Researcher: An aspartate lies near a valine and a leucine on the strands of our target, the histone acetyltransferase Rv0428c-like SH3 domain-containing protein. The binder facing it is a 94-residue minibinder.

The target sequence is: MPPRQFLLTAEPGIRVVVRYRIDDGLTDALGYLLDTSDNSCTVRTRTSDVEIPLAMVIAAKEVPPPPPRRQSVRHAGGSLPPA

The starting binder is: NFLGEEGNEGLEENKQLVVAAFSRAIYRFLKRNPSAAADSPDGRRAWAKIILYVELREDVKAAKSNKELRAVALDAQAQLAKAGMTVDLSILNQ

Folding the sequences together gives this model.
Amino acid sequence: MPPRQFLLTAEPGIRVVVRYRIDDGLTDALGYLLDTSDNSCTVRTRTSDVEIPLAMVIAAKEVPPPPPRRQSVRHAGGSLPPA
Amino acid sequence: NFLGEEGNEGLEENKQLVVAAFSRAIYRFLKRNPSAAADSPDGRRAWAKIILYVELREDVKAAKSNKELRAVALDAQAQLAKAGMTVDLSILNQ
């Protein structure tokens, strides 16, 4: 499956893992796909929004939602049971 | 000036060092497991291992203090070890 075509056609809001080239080699970003333009995509991870040039993307796929964490989840606002 | 002198002083710098250790582990795994880059029968298992590395790196990025950063990194290393995977956390001993 071509990763560029997958990212350009995927519904925003799905959870993805994106493998891409960086100066020090390869890495992955895991999170929710916010938007894809002709030149880049943005993945919202738990910690940041990562903008990835599509030219650097090696692989991408949809992934299932994360399981609940074993320790208490801090209330992050709005969508989870409060702590 | 990792973890030593100030509770949260230098947290972002310390975090980047630990994140880099996980990023290097991901890179080394990808080099050793070329099927992880392909859509193949073996690639599914390799993707699951990469997803574990990336989830644990996210835990590191989410740490709110130097004490938490150390605890999270060591717990992540233990989780990786149970899966037969490694990360070099020698930076925590500096």

Modeller: All structures and outcomes here are computed predictions about the interface, not measurements. Each trial makes one mutation in the parent, the best binder so far.

Researcher: Does the I50Y variant bind more tightly than the start?

Modeller: Yes, it is predicted to bind far more tightly, and it becomes the parent. In the binder's second helix, isoleucine rests against target Asp28 alone. Tyrosine hydrogen-bonds to that aspartate and also reaches target Val17 and Arg19, so a ring with a polar tip seems to suit this mixed surface. The pose shifts too: binder Ile51 gains target Val17 and Val63, while binder Glu55 loses its bonds to target Arg46.

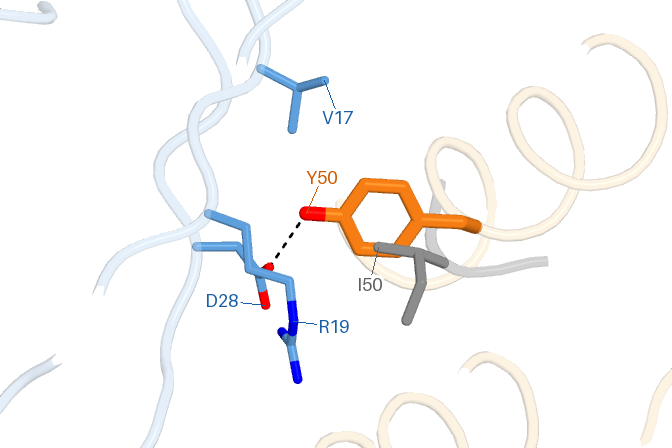
I50Y is shown with the old side chain gray, the new one orange, and target Val17, Arg19 and Asp28 blue. In every panel, a dashed line is a polar contact in that particular model; some don't hold up in repeat predictions, and the text doesn't count them.

Researcher: What is the expected outcome of W47F?

Modeller: Binding is likely improved, and the mutation is kept. Tryptophan in the second helix contacts target Val17, Ala59 and Lys61; phenylalanine trades Ala59 for Val63. The smaller ring may fit this largely nonpolar patch better, although binder Ala37 loses a backbone hydrogen bond to target Lys61.

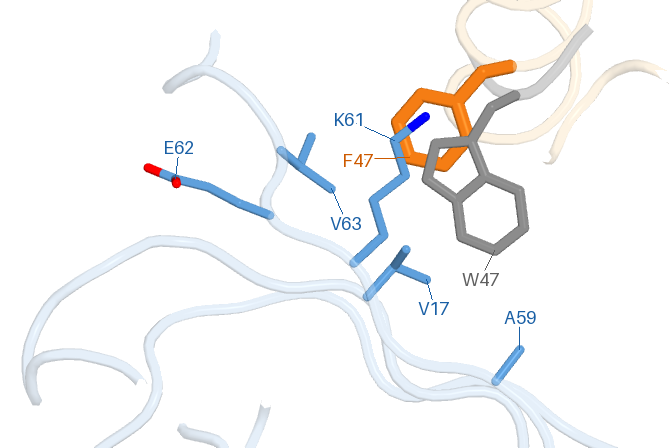
W47F is shown with target Val17, Ala59, Lys61 and Val63.

Researcher: Does L30Q leave affinity intact?

Modeller: No, predicted affinity drops sharply, so the parent stands. Both side chains lie against target Arg19 from the first helix. Leucine may cover the arginine's hydrocarbon stem better than polar glutamine does. Binder Glu58 also loses its hydrogen bond to target Thr47, but the contacts hardly explain so large a drop.

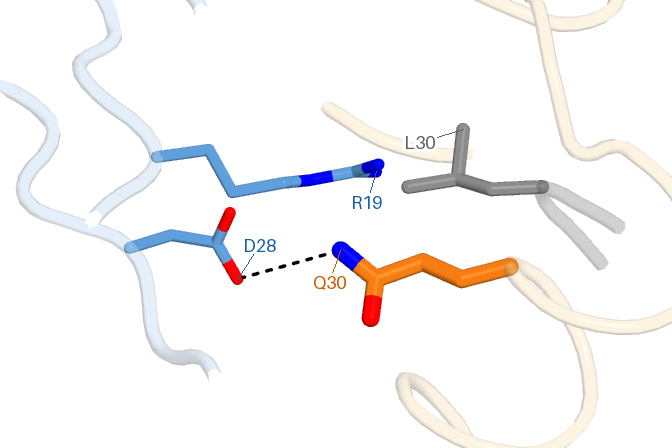
L30Q is shown with target Arg19 and Asp28.

Researcher: Does Y50M sacrifice binding strength?

Modeller: Yes, much of the predicted strength goes, and tyrosine stays. In the parent it contacts target Val17 and hydrogen-bonds to Asp28, whereas the methionine variant cannot be placed reliably. Methionine, like the original isoleucine, lacks both ring and hydroxyl, so either could matter.

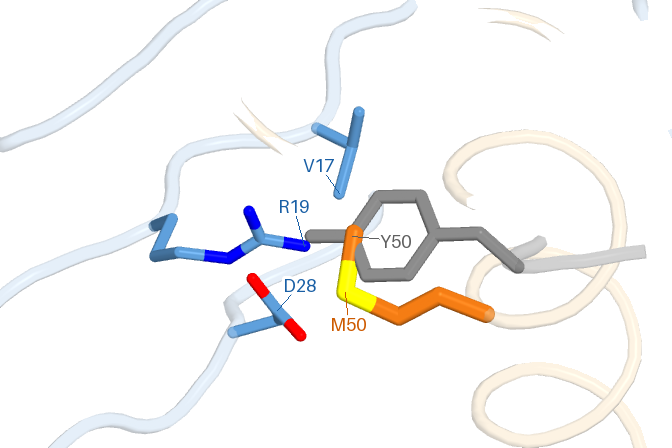
Y50M is shown with target Val17, Arg19 and Asp28.

Researcher: Does the E55R variant bind more tightly than the parent?

Modeller: No, modelled binding is far weaker, and the mutation is dropped. This second-helix glutamate forms a salt bridge with target Arg15 and leans on target Leu30. The variant has no dependable pose; plausibly, arginine turns attraction into repulsion.

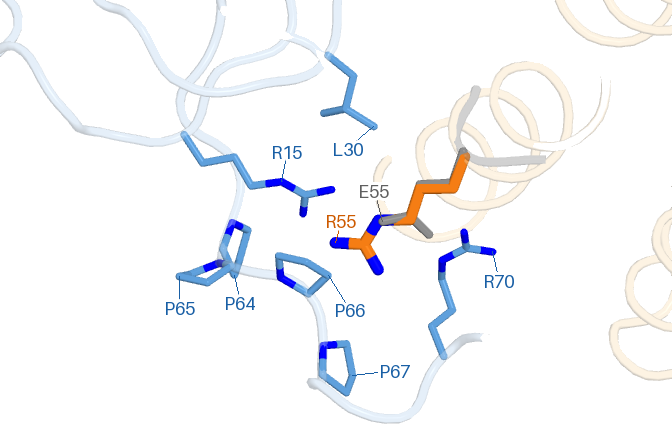
E55R is overlaid on the parent's pose, with target Arg15, Leu30, Pro64 to Pro67, and Arg70.

Researcher: What should we expect from A37F?

Modeller: Binding is likely improved, making this the new parent. The alanine, in a binder loop, has no lasting contact with the target. Phenylalanine reaches target Val17, Ala59, Ala60 and Lys61, probably burying nonpolar strand surface that a methyl group cannot cover.

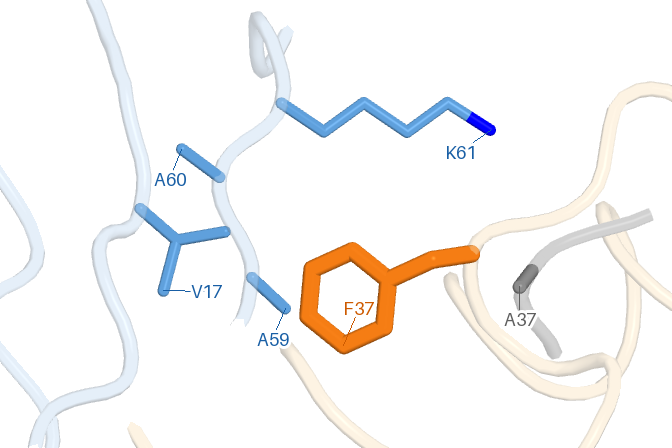
A37F is shown with target Val17, Ala59, Ala60 and Lys61.

Researcher: Is affinity intact after A36R?

Modeller: No, computed affinity falls steeply, so alanine remains. It grazes target Lys61 from the loop, while arginine finds no steady partner and neighbouring binder Phe37 loses target Ala60. A bulky positive side chain near that lysine may unsettle the loop.

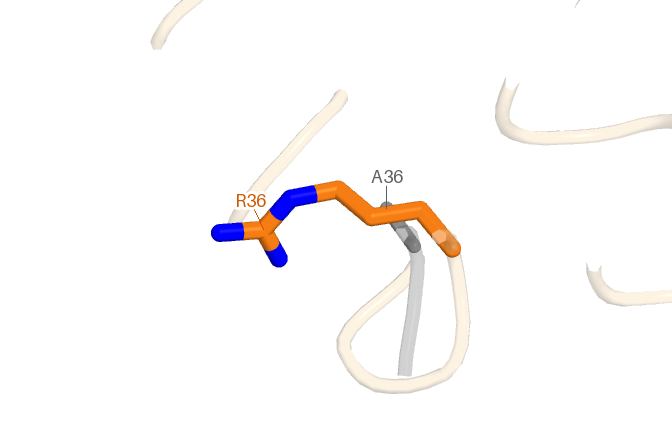
A36R is shown with no target residue near enough to draw.

Researcher: Does A38S cost any binding strength?

Modeller: No, predicted strength is about the same, and the parent is retained. This loop alanine only brushes target Lys61. The serine variant makes a backbone hydrogen bond to it, with no evident benefit, perhaps because that merely replaces bonds to water.

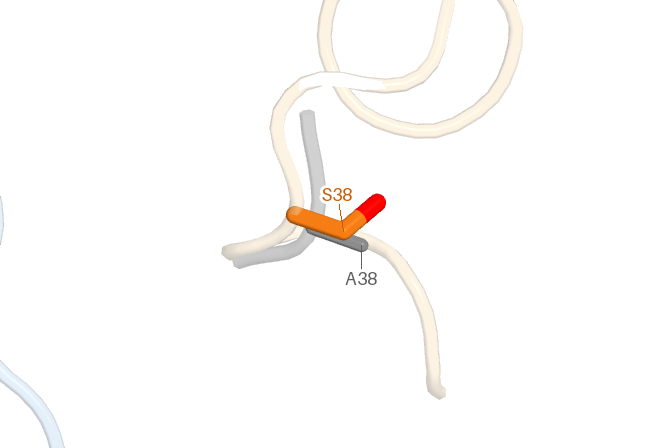
A38S is shown without target residues, as none lies close enough.

Researcher: Does V54A make binding tighter?

Modeller: No, modelled binding is essentially unchanged, so valine stays. It sits against target Asp28 and Leu30 from the second helix, whereas alanine just skims that leucine. Binder Ile51 loses target Leu30, and binder Glu58 its bond to target Thr47. New contacts may compensate: binder Arg57 bonds to the backbone of target Asp28, and binder Ala62 meets target Arg46.

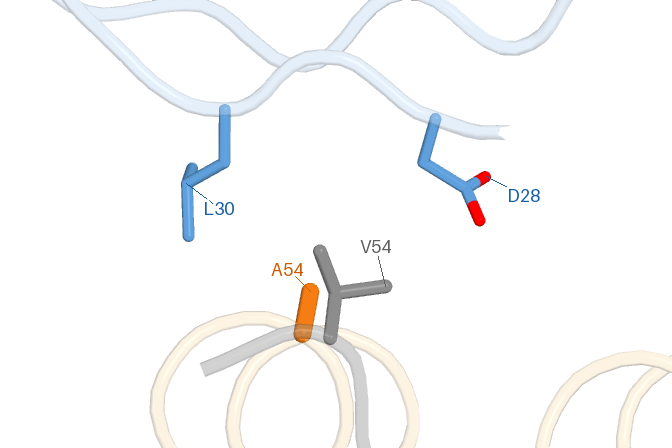
V54A is shown with target Asp28 and Leu30.

Researcher: How is E58K expected to compare with the parent?

Modeller: Binding is likely much impaired, and the mutation is left behind. This second-helix glutamate hydrogen-bonds to target Thr47; with lysine, no trustworthy pose emerges. Since V54A loses that bond without a net penalty, a positive charge near target Arg46 may be the larger problem.

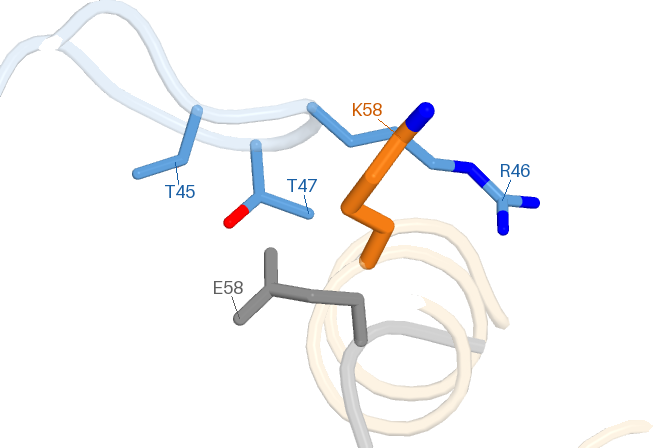
E58K is overlaid on the parent's pose, with target Thr45, Arg46 and Thr47.

Researcher: Does E55L leave affinity intact?

Modeller: No, predicted affinity drops greatly, and the parent stands. Leucine could in principle keep glutamate's contact with target Leu30, but not its salt bridge to target Arg15, and the variant's placement is uncertain. This suggests that removing the negative charge is harmful even without reversing it.

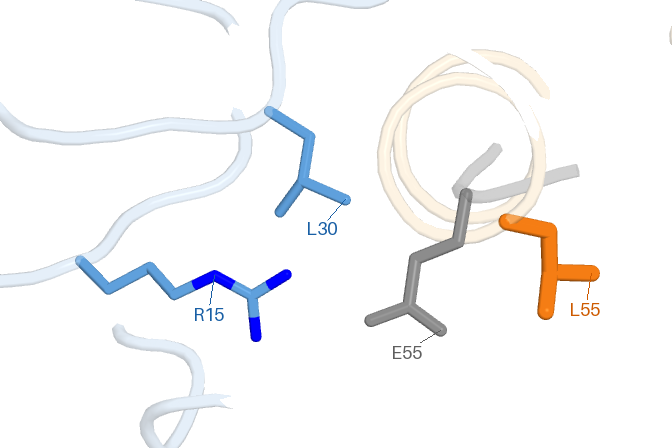
E55L is overlaid on the parent's pose, with target Arg15 and Leu30.

Researcher: Does K61E sacrifice strength?

Modeller: No, computed strength is preserved, though the mutation is not adopted. At this position in the binder's second helix, lysine and glutamate both scarcely reach target Thr47, which may be why reversing the charge matters little. Binder Glu58 again loses its bond to that threonine.

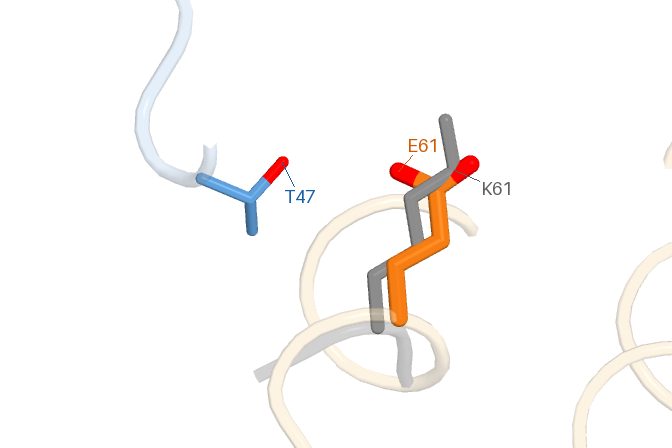
K61E is shown with target Thr47.

Researcher: Does the E55Y variant bind more tightly?

Modeller: No, predicted binding is far weaker, so glutamate stays. Its contacts with target Arg15 and Leu30 give way to an unresolved pose. Tyrosine, leucine and arginine all lack the carboxylate, which points to the salt bridge as the likely requirement.

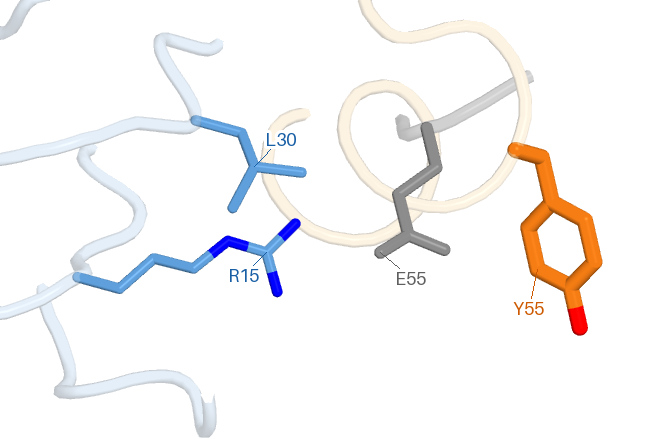
E55Y is overlaid on the parent's pose, with target Arg15 and Leu30.

Researcher: What is the outlook for F47E?

Modeller: Binding is likely impaired, and the parent is unchanged. Glutamate keeps phenylalanine's contacts with target Lys61 and Val63 and adds a salt bridge to the lysine, but loses target Val17. Even with new backbone hydrogen bonds elsewhere, the charge pair apparently cannot replace the ring's nonpolar packing.

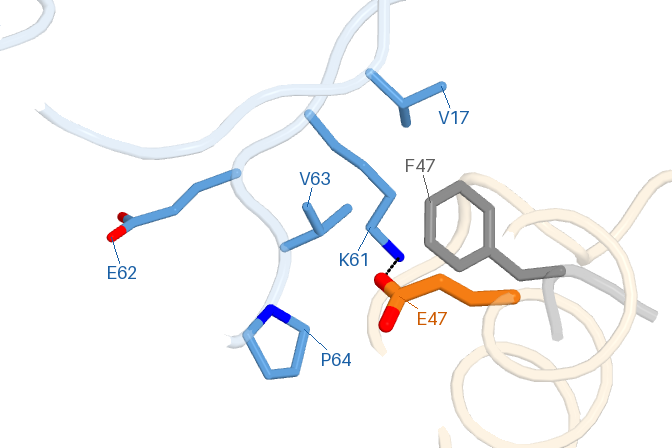
F47E is shown with target Val17, Lys61, Glu62 and Val63.

Researcher: Is affinity intact with F47Y?

Modeller: No, modelled affinity drops, and phenylalanine is kept. Tyrosine retains target Val17 and Lys61 and hydrogen-bonds to the backbone of target Glu62, but leaves Val63. Binder Phe37 also loses target Ala60 and Lys61, and binder Ile51 loses target Leu30. Accommodating the hydroxyl may disturb the surrounding packing.

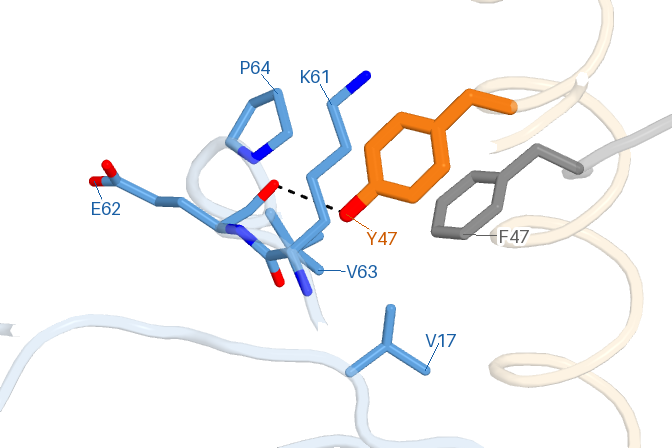
F47Y is shown with target Val17, Lys61, Glu62 and Val63.

Researcher: Does K61T give up binding strength?

Modeller: No, predicted strength holds about level, and the parent stays. Threonine, like lysine, makes only glancing contact with target Thr47, consistent with a peripheral position. The bond from binder Glu58 to Thr47 disappears here too.

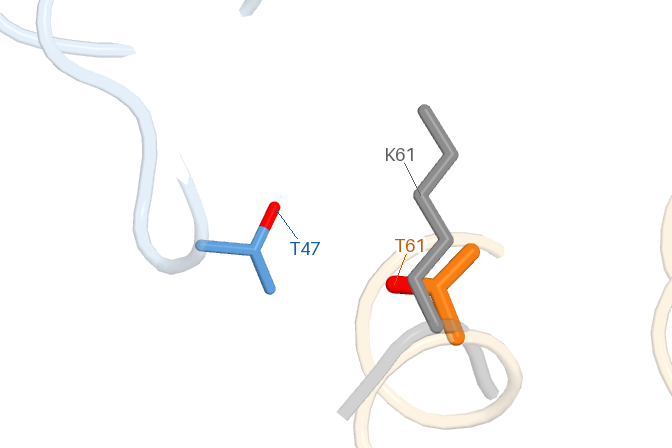
K61T is shown with target Thr47.

Researcher: Which design is best overall?

Modeller: The one carrying I50Y, W47F and A37F. It is predicted to bind far better than the start, and its interface is modelled with confidence.

Its sequence is: NFLGEEGNEGLEENKQLVVAAFSRAIYRFLKRNPSAFADSPDGRRAFAKYILYVELREDVKAAKSNKELRAVALDAQAQLAKAGMTVDLSILNQ

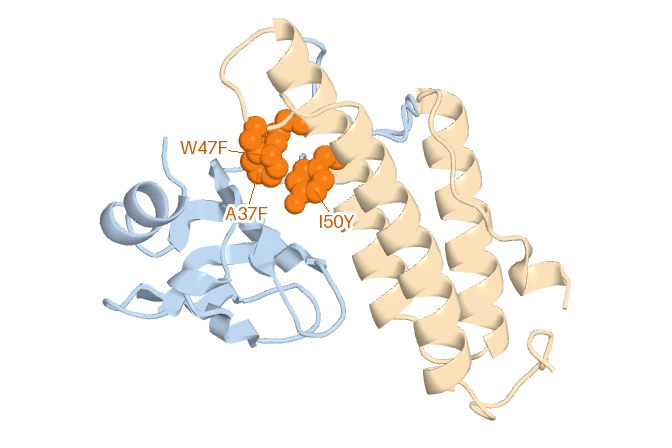
The whole final complex shows the target in pale blue and the binder in pale orange, with side chains that differ from the start as orange spheres.

Researcher: What does this target want from a binder?

Modeller: The predictions favor aromatic side chains gathered around target Val17: binder Tyr50, which also hydrogen-bonds to target Asp28, and phenylalanines at binder positions 37 and 47. They also favor leucine at binder position 30 against target Arg19, glutamate at 55 facing target Arg15, and glutamate at 58 by the target loop holding Arg46 and Thr47. Binder position 54 tolerates alanine, 38 serine, and 61 glutamate or threonine.

They disfavor positive charge at binder positions 36, 55 and 58, leucine or tyrosine at 55, glutamine at 30, and isoleucine or methionine at 50. At 47, a plain phenyl ring is preferred to a larger or more polar side chain, even one that adds a hydrogen bond or salt bridge.